A minibinder against a Hymenobacter TolC family protein

The binder covers a mostly helical surface of a TolC family protein from Hymenobacter, where aromatic and aliphatic side chains lie among polar and charged ones. It is a 67-residue minibinder with three helices. All structures and binding changes described here are computational predictions rather than experimental observations.

Target sequence: MSRLNLRLARARALPGVVLGYQNQGERDSPVRNRFQAGLSLPLYFWTYRSQVQAADARLQASLAQRAATTLEVSREYQQALADVAKFEASVRYFQQTGLPQSRTIVSTAQRLFRAGEVSYYLFVQSVNQAFQIRTDYLDAVRGYQEALIQLNFLRGQ

Starting binder sequence: MNEEVKREKEELKEMLDELREKAEEMGELPPEDQERLREALLKILDKMPKVDPDAADDAEEVKEALS

A model of the two together, with the target as the first chain:
Amino acid sequence: MSRLNLRLARARALPGVVLGYQNQGERDSPVRNRFQAGLSLPLYFWTYRSQVQAADARLQASLAQRAATTLEVSREYQQALADVAKFEASVRYFQQTGLPQSRTIVSTAQRLFRAGEVSYYLFVQSVNQAFQIRTDYLDAVRGYQEALIQLNFLRGQ
Amino acid sequence: MNEEVKREKEELKEMLDELREKAEEMGELPPEDQERLREALLKILDKMPKVDPDAADDAEEVKEALS
């Protein structure tokens, strides 16, 4: 690249700027035609080298993009596996512990309230707690289903 | 879970949060505030089986206790 620009790419990077000026003092002599021929060969070679360098840079960018895409897909797949495991554990907790507790809270709260042993406030709070456990369970079930859909999507790609 | 059940669950969660806040603010309630709380709870009891059919028995038990 591009020395003058070019050298300017190198002068923008410093220190490659010098090459384009070698022939300035010779334009007024019989060597003008030789200078044009000689200059045209170096310029053609620089253009060719620049095209090769640009093609190589595009190839390296394409390879880097493919590697980045592969790593991102692998990361997404590992994240999907982790999400499935997390939500599966939550669903099992609710099925084994949370939902039985919810039923016990309701059963106990309504019996005590009918017997006059708890206030209306405590009855409402107990029922609210029990139903919150159920909505949390449904959130875990939905999270599990969404994680499975994402995992299956990534597997089918 | 279909889109209507999902929407009903989110509404139910909001209703549960509001009921909890109102009940905590009020502590032991005067009679007129108990009726407002009862109405809010009855709405939750009607919505709960739509969101989770397995809660229908529990919702009915609470309704009977309110009678």
């Amino acid at each position: 690249m591009s020395r003058l620009n070019l050298r300017l790419a190198r002068a923008r990077a410093l220190p490659g700027v010098v090459l384009g000026y070698q022939n300035q003092g010779e334009r007024d002599s019989p060597v003008r035609n030789r200078f044009q021929a000689g200059l045209s060969l170096p310029l053609y070679f620089w253009t060719y080298r620049s095209q090769v360098q640009a093609a190589d840079a595009r190839l390296q960018a394409s390879l880097a993009q493919r590697a980045a895409t592969t790593l991102e897909v692998s990361r997404e797949y590992q994240q999907a596996l982790a999400d499935v495991a997390k939500f599966e554990a939550s669903v099992r907790y609710f099925q084994q512990t949370g939902l039985p507790q919810s039923r016990t809270i309701v059963s106990t709260a309504q019996r005590l309230f009918r017997a006059g042993e708890v206030s209306y406030y405590l009855f409402v709070q107990s029922v609210n707690q029990a139903f919150q456990i159920r909505t949390d369970y449904l959130d875990a079930v939905r999270g599990y289903q969404e994680a499975l859909i994402q995992l299956n999507f990534l597997r089918g790609q | 879970m279909n889109e209507e059940v999902k929407r009903e669950k989110e509404e139910l969660k909001e209703m549960l949060d509001e009921l909890r806040e109102k009940a905590e603010e009020m502590g032991e309630l005067p009679p007129e505030d108990q009726e407002r709380l009862r109405e809010a709870l009855l709405k939750i009891l009607d919505k709960m089986p739509k969101v989770d059919p397995d809660a229908a028995d529990d919702a009915e038990e609470v309704k009977e206790a309110l009678s």

Each variant is made from, and compared with, the reference, meaning the best design up to that point. Mutations always refer to the binder.

With I44V, the binder is predicted to grip the target about as well as the starting design. I44 in helix 2 rests against target F131, and valine keeps that contact despite being one carbon smaller. The extra carbon appears dispensable, and the reference stays as it is.

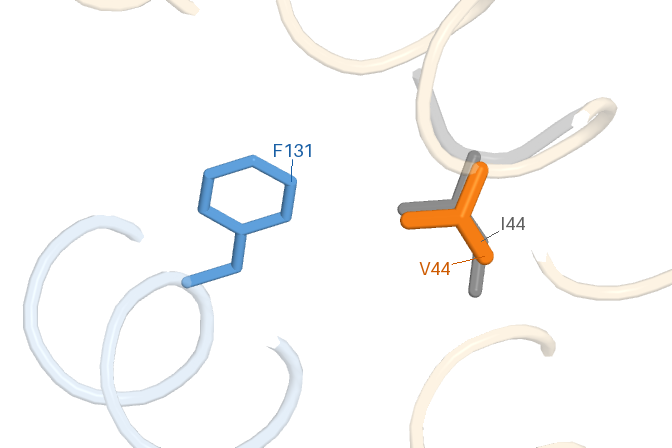
I44V beside target F131, with the old side chain in gray, the new one in orange and the target in blue. Here and below, any dashes link polar atoms that lie close in one sampled model; the text goes by what most predictions agree on, which may be fewer bonds.

Against the target, the A23W form is predicted to perform far worse than the reference. A23 in helix 1 sits against target Y121 and Q125, whereas the tryptophan variant has no reliable bound arrangement. The large indole probably does not fit where a methyl group does, and alanine stays.

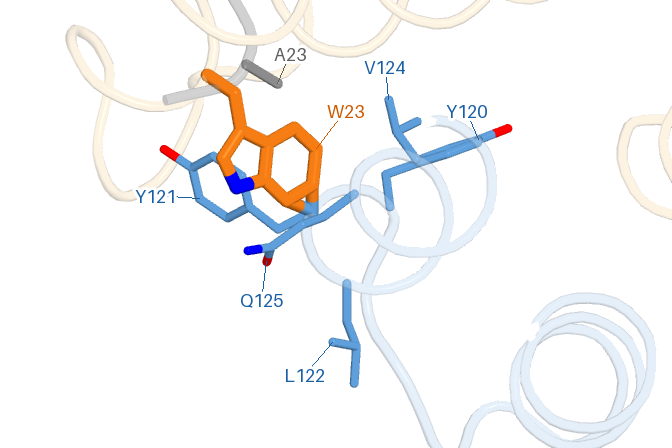
A23W with target Y120, Y121, V124 and Q125.

For this binder, L45R greatly hinders predicted binding. L45 in helix 2 lies against the ring of target F131, and with arginine there the binder cannot be placed with confidence. A likely reason is the cost of putting a charge into a nonpolar contact. The mutation is dropped.

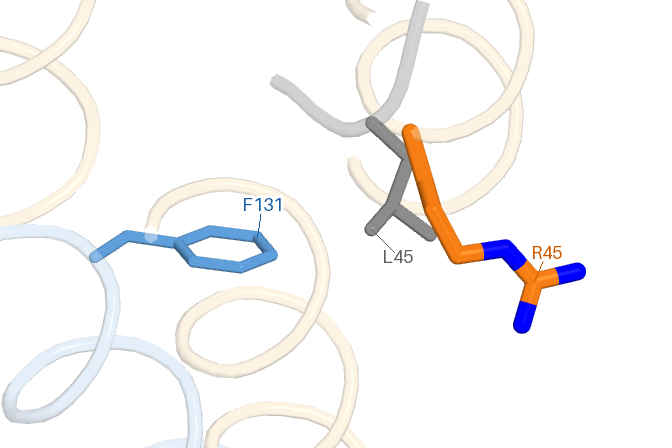
L45R laid onto the earlier pose, beside target F131.

Against the reference, A65E is predicted to make a much poorer binder. A65 in helix 3 nestles against target Q110 and F123, but the variant yields no trustworthy complex. Glutamate is both longer and charged, and either property could be a problem this close to an aromatic ring. Alanine is retained.

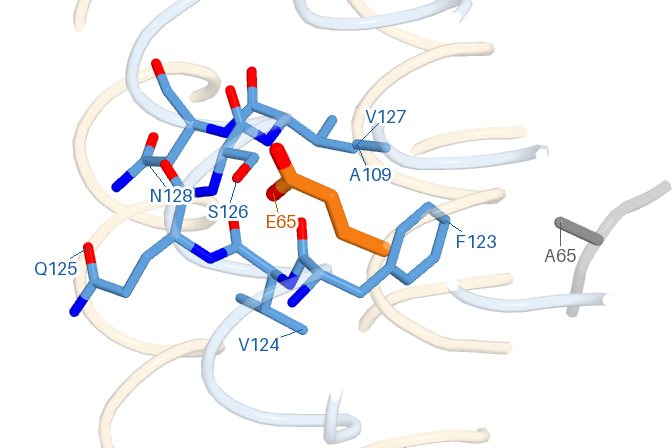
A65E laid onto the earlier pose, near target residues including A109, F123 and V127.

E61L comes out as a gain for predicted binding. E61 in helix 3 only grazes target V106, S107, Q110 and R114, while leucine settles against V106, S107 and Q110. A nonpolar side chain plausibly suits the valine and the carbon portions of its polar neighbours. Elsewhere, binder D58 gains a salt bridge to target R134, and binder E64 loses its bridge to target R114. This variant becomes the reference.

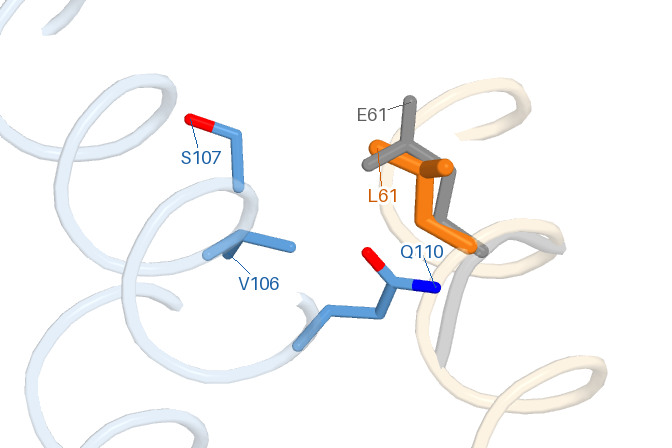
E61L with target V106, S107 and Q110.

With E24R+R38F+L66E, the modelled grip is far worse, and the set is discarded. In the reference, binder E24 brushes target Y121 and Q125, binder R38 has a backbone hydrogen bond to target Y120, and binder L66 lies against target Y120 and F123. The variant has no dependable pose. Placing a charge against those rings is a plausible cause, but the effects of the mutations cannot be separated.

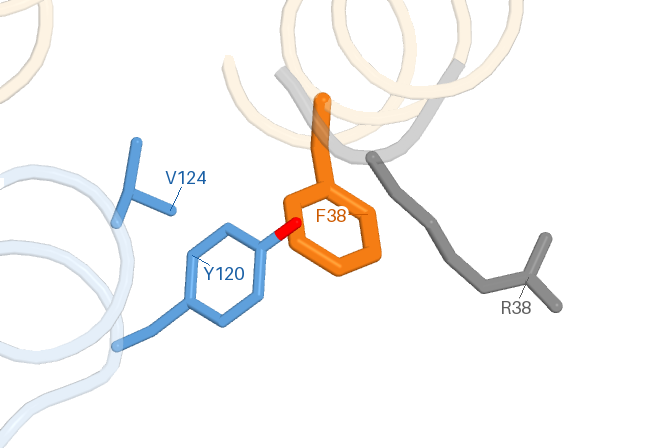
R38F laid onto the earlier pose, with target Y120 and V124.

The M1Y form is predicted to perform on a par with the reference. The binder's terminal methionine scarcely reaches target Q145, and tyrosine finds no stable partner, which suggests that this position contributes little. Binder Q34 gains contact with target Y120 without a clear benefit, and the mutation is not kept.

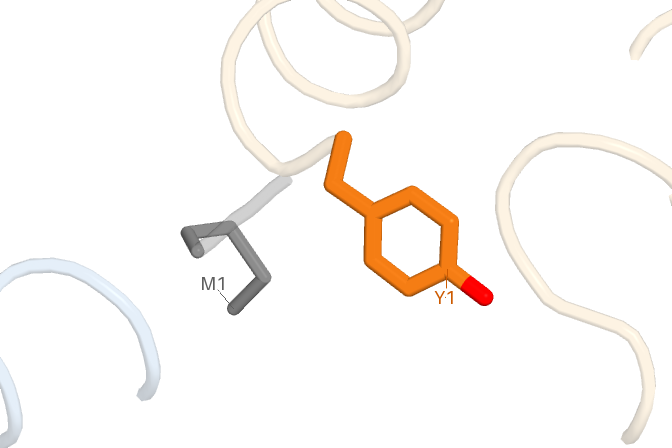
M1Y with the old binder laid onto the new pose and no target residue close enough to draw.

For this binder, K9R+E24D+D54S is computed to be binding-neutral. In helix 1, arginine keeps the contact that K9 makes with target L138, but loses both the salt bridge to target D139 and the proximity to like-charged target R142. Binder positions 24 and 54, previously marginal, now hydrogen-bond to target Q125 and R134, respectively. These changes may offset one another or may each be small. The reference is unchanged.

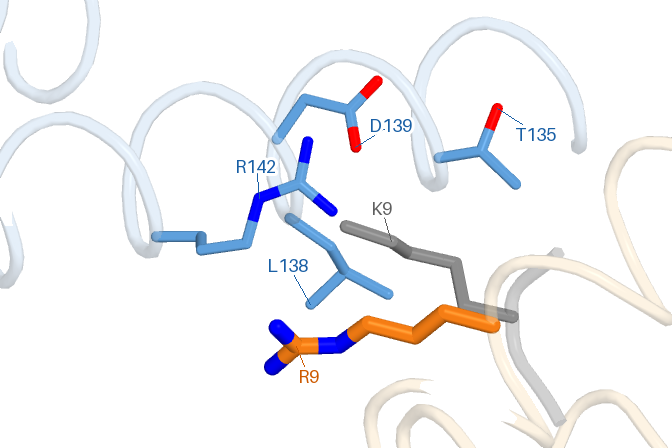
K9R with target T135, L138, D139 and R142.

Against the reference, Q34K is predicted to leave binding essentially unchanged. Q34 in helix 2 skims target Y120, and lysine lies more fully against it. The carbon chain of lysine can suit an aromatic ring, but the added contact brings no evident advantage and the mutation is not carried forward.

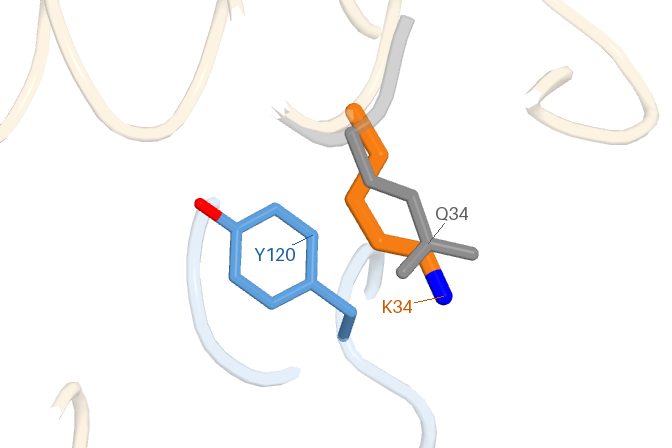
Q34K beside target Y120.

M48L amounts to a non-event for predicted binding. M48 in helix 2 touches target F131 and R134, while leucine holds only F131. Nonpolar cover for the ring seems to be sufficient, and the reference keeps its methionine.

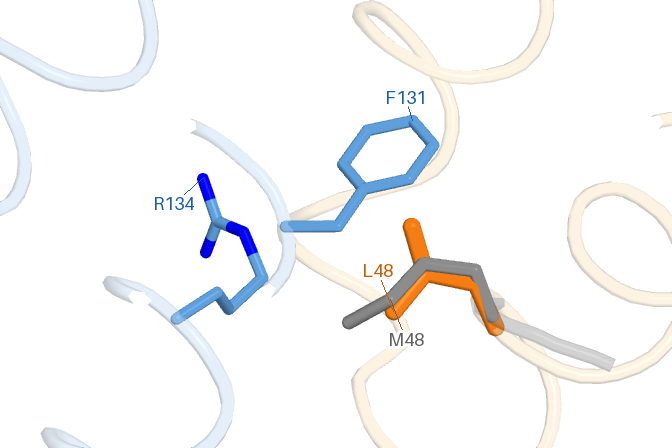
M48L with target F131 and R134.

With R20G, the binder is expected to grip the target better. In the current reference, R20 in helix 1 makes only glancing contact with target N128, and glycine does the same. The contacts do not explain the improvement, and glycine usually makes a helix less stable. R20G joins E61L in the reference.

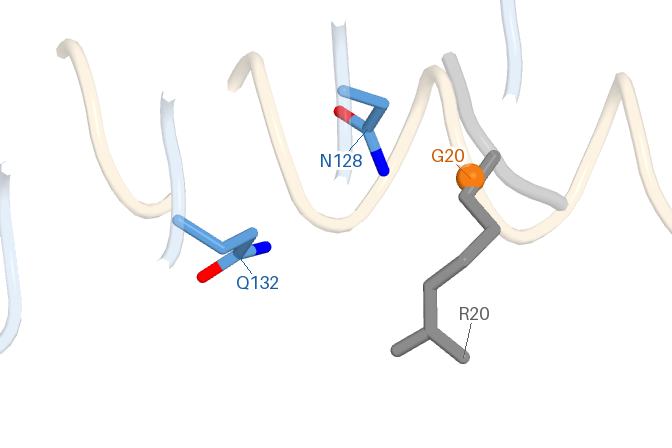
R20G with target N128 and Q132.

Against the target, the L12F+L19Y+A59G form is predicted to perform far worse than the reference. Beforehand, binder L12 rests on target T135, binder L19 on target V124 and N128, and binder A59 just reaches target F131. Afterwards, no convincing complex emerges. The larger rings may crowd the helix 1 interface, or glycine may loosen helix 3, but no single mutation can be blamed. None is kept.

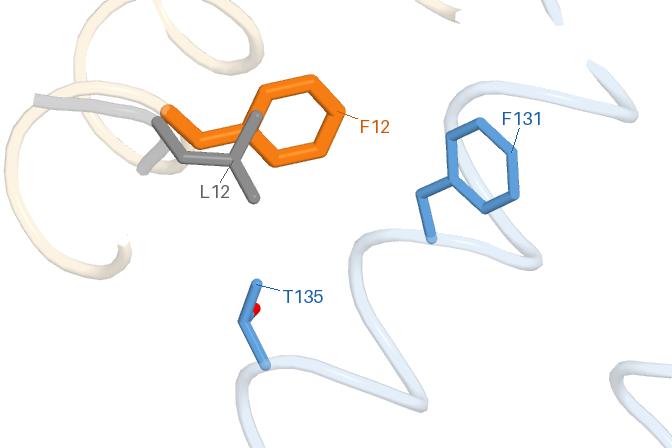
L12F laid onto the earlier pose, with target F131 and T135.

For this binder, N2L+K9Q+A59V greatly helps predicted binding. Binder N2 has no lasting target contact, whereas leucine lies against target T135 and L138. At binder position 9, lysine touches target L138 and pairs with D139, close to the positive R142. Glutamine instead sits against target Q132 and T135, hydrogen-bonds to T135 and the backbone of F131, and makes a backbone hydrogen bond to N128. In helix 3, V59 turns a marginal contact with target F131 into direct packing.

The binder also shifts on the target. Its E3 gains a salt bridge to target R142, though near the like-charged D139, and its K6 comes to rest against D139. Binder E10 moves away from that aspartate, and binder K13 loses its contacts with target T135 and D139. Added nonpolar contact and neutral hydrogen bonding plausibly both contribute, but the credit belongs to the set, which enters the reference as a whole.

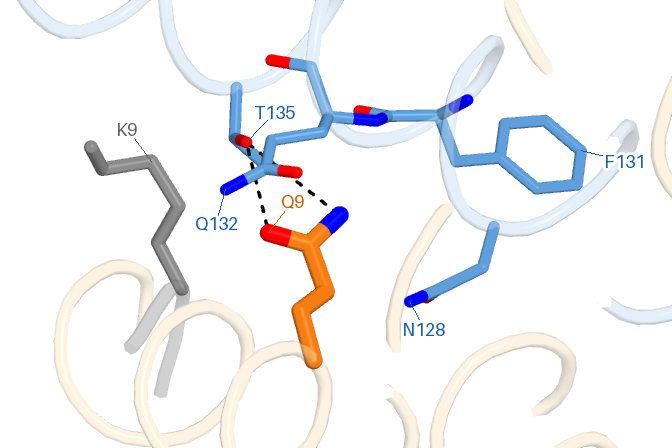
K9Q with the old binder laid onto the new pose, showing target N128, F131, Q132 and T135.

Against the reference, D52H is predicted to leave a much poorer binder and is rejected. D52, in the loop after helix 2, contacts target R134 and L138 and forms a salt bridge with R134. Histidine touches both, along with target T135, but lacks the bridge. The pose shifts: binder L2 leaves target T135 and L138, binder Q9 moves onto L138, and binder E10 replaces E3 near target D139. The charge pair probably helps hold the binder in register.

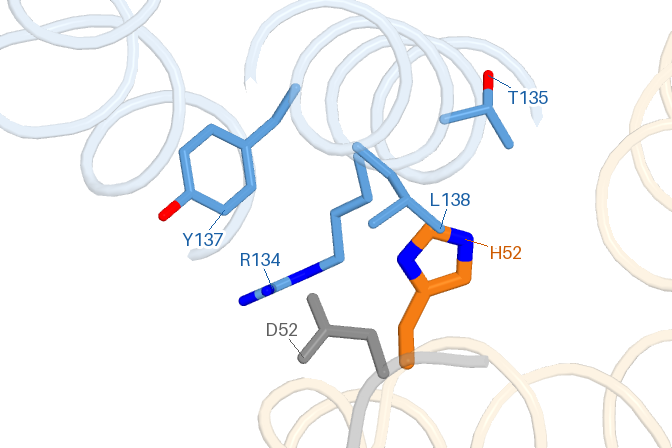
D52H with target R134, T135, Y137 and L138.

M48L, made on the newer reference, again makes little difference to predicted binding and is not kept. Methionine now contacts target F131 and T135, and leucine retains only F131, while binder L61 loses contact with target V106. As before, the shared contact with the ring may explain the tolerance.

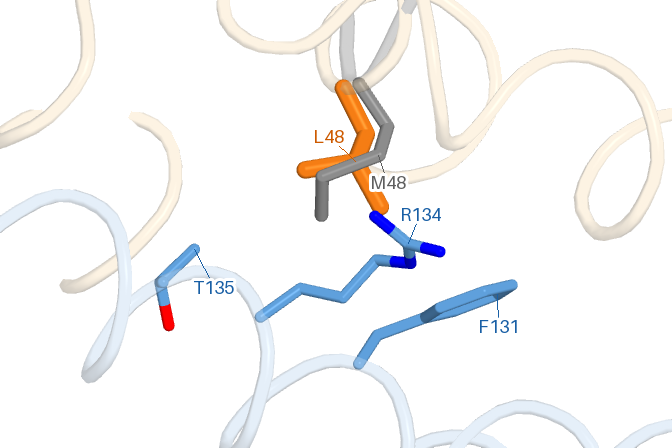
M48L with target F131, R134 and T135.

With L45V, the modelled grip is about the same, so leucine stays. The shorter valine hardly reaches target F131. Binder M48 gains contact with target R134 and binder L61 with target S107, while binder V62 loses target F123 and F131. Taken with L45R, this suggests that position 45 accepts a smaller nonpolar residue much more readily than a long, charged one.

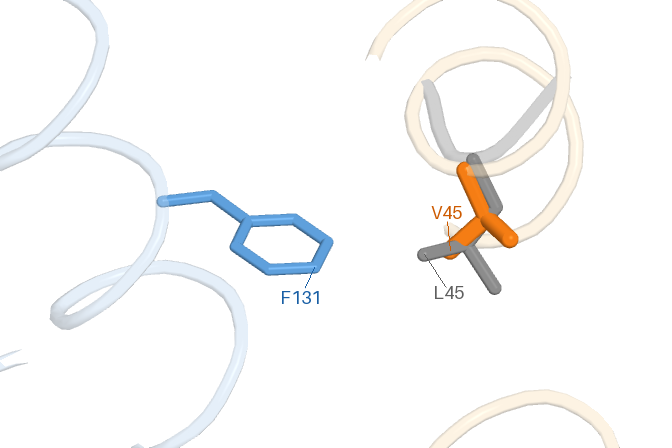
L45V beside target F131.

The best design overall carries N2L+K9Q+R20G+A59V+E61L. It is predicted to bind far better than the starting design, and its interface is modelled with confidence.

Final binder sequence: MLEEVKREQEELKEMLDELGEKAEEMGELPPEDQERLREALLKILDKMPKVDPDAADDVELVKEALS

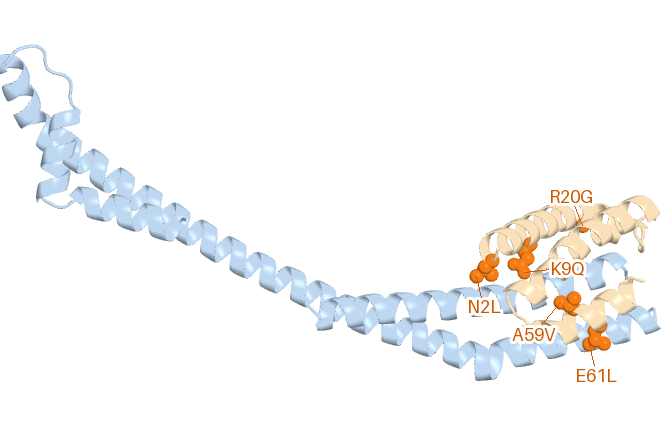
The final complex, with the target in pale blue, the binder in pale orange and the side chains that differ from the start as orange spheres.

The predictions favor a binder that surrounds target F131 with nonpolar side chains, here L45, M48, V59 and V62, with room for conservative changes at binder positions 44, 45 and 48. Binder L12, L16, L37, L41 and L66 extend this cover across target Y120, Y121, F123, V124 and V127. Leucine is preferred to glutamate at binder position 61, facing target V106 and Q110. Binder L2 and Q9 near target T135 are favored as a set with V59, and glycine at position 20 is favored for reasons the contacts do not reveal.

Among charged contacts, the predictions favor acidic partners for target R134, supplied by binder D52 and D58. The changes to avoid are loss of the acid at binder position 52, a bulky ring at 23, a long positive side chain at 45 and glutamate in place of the small alanine at 65.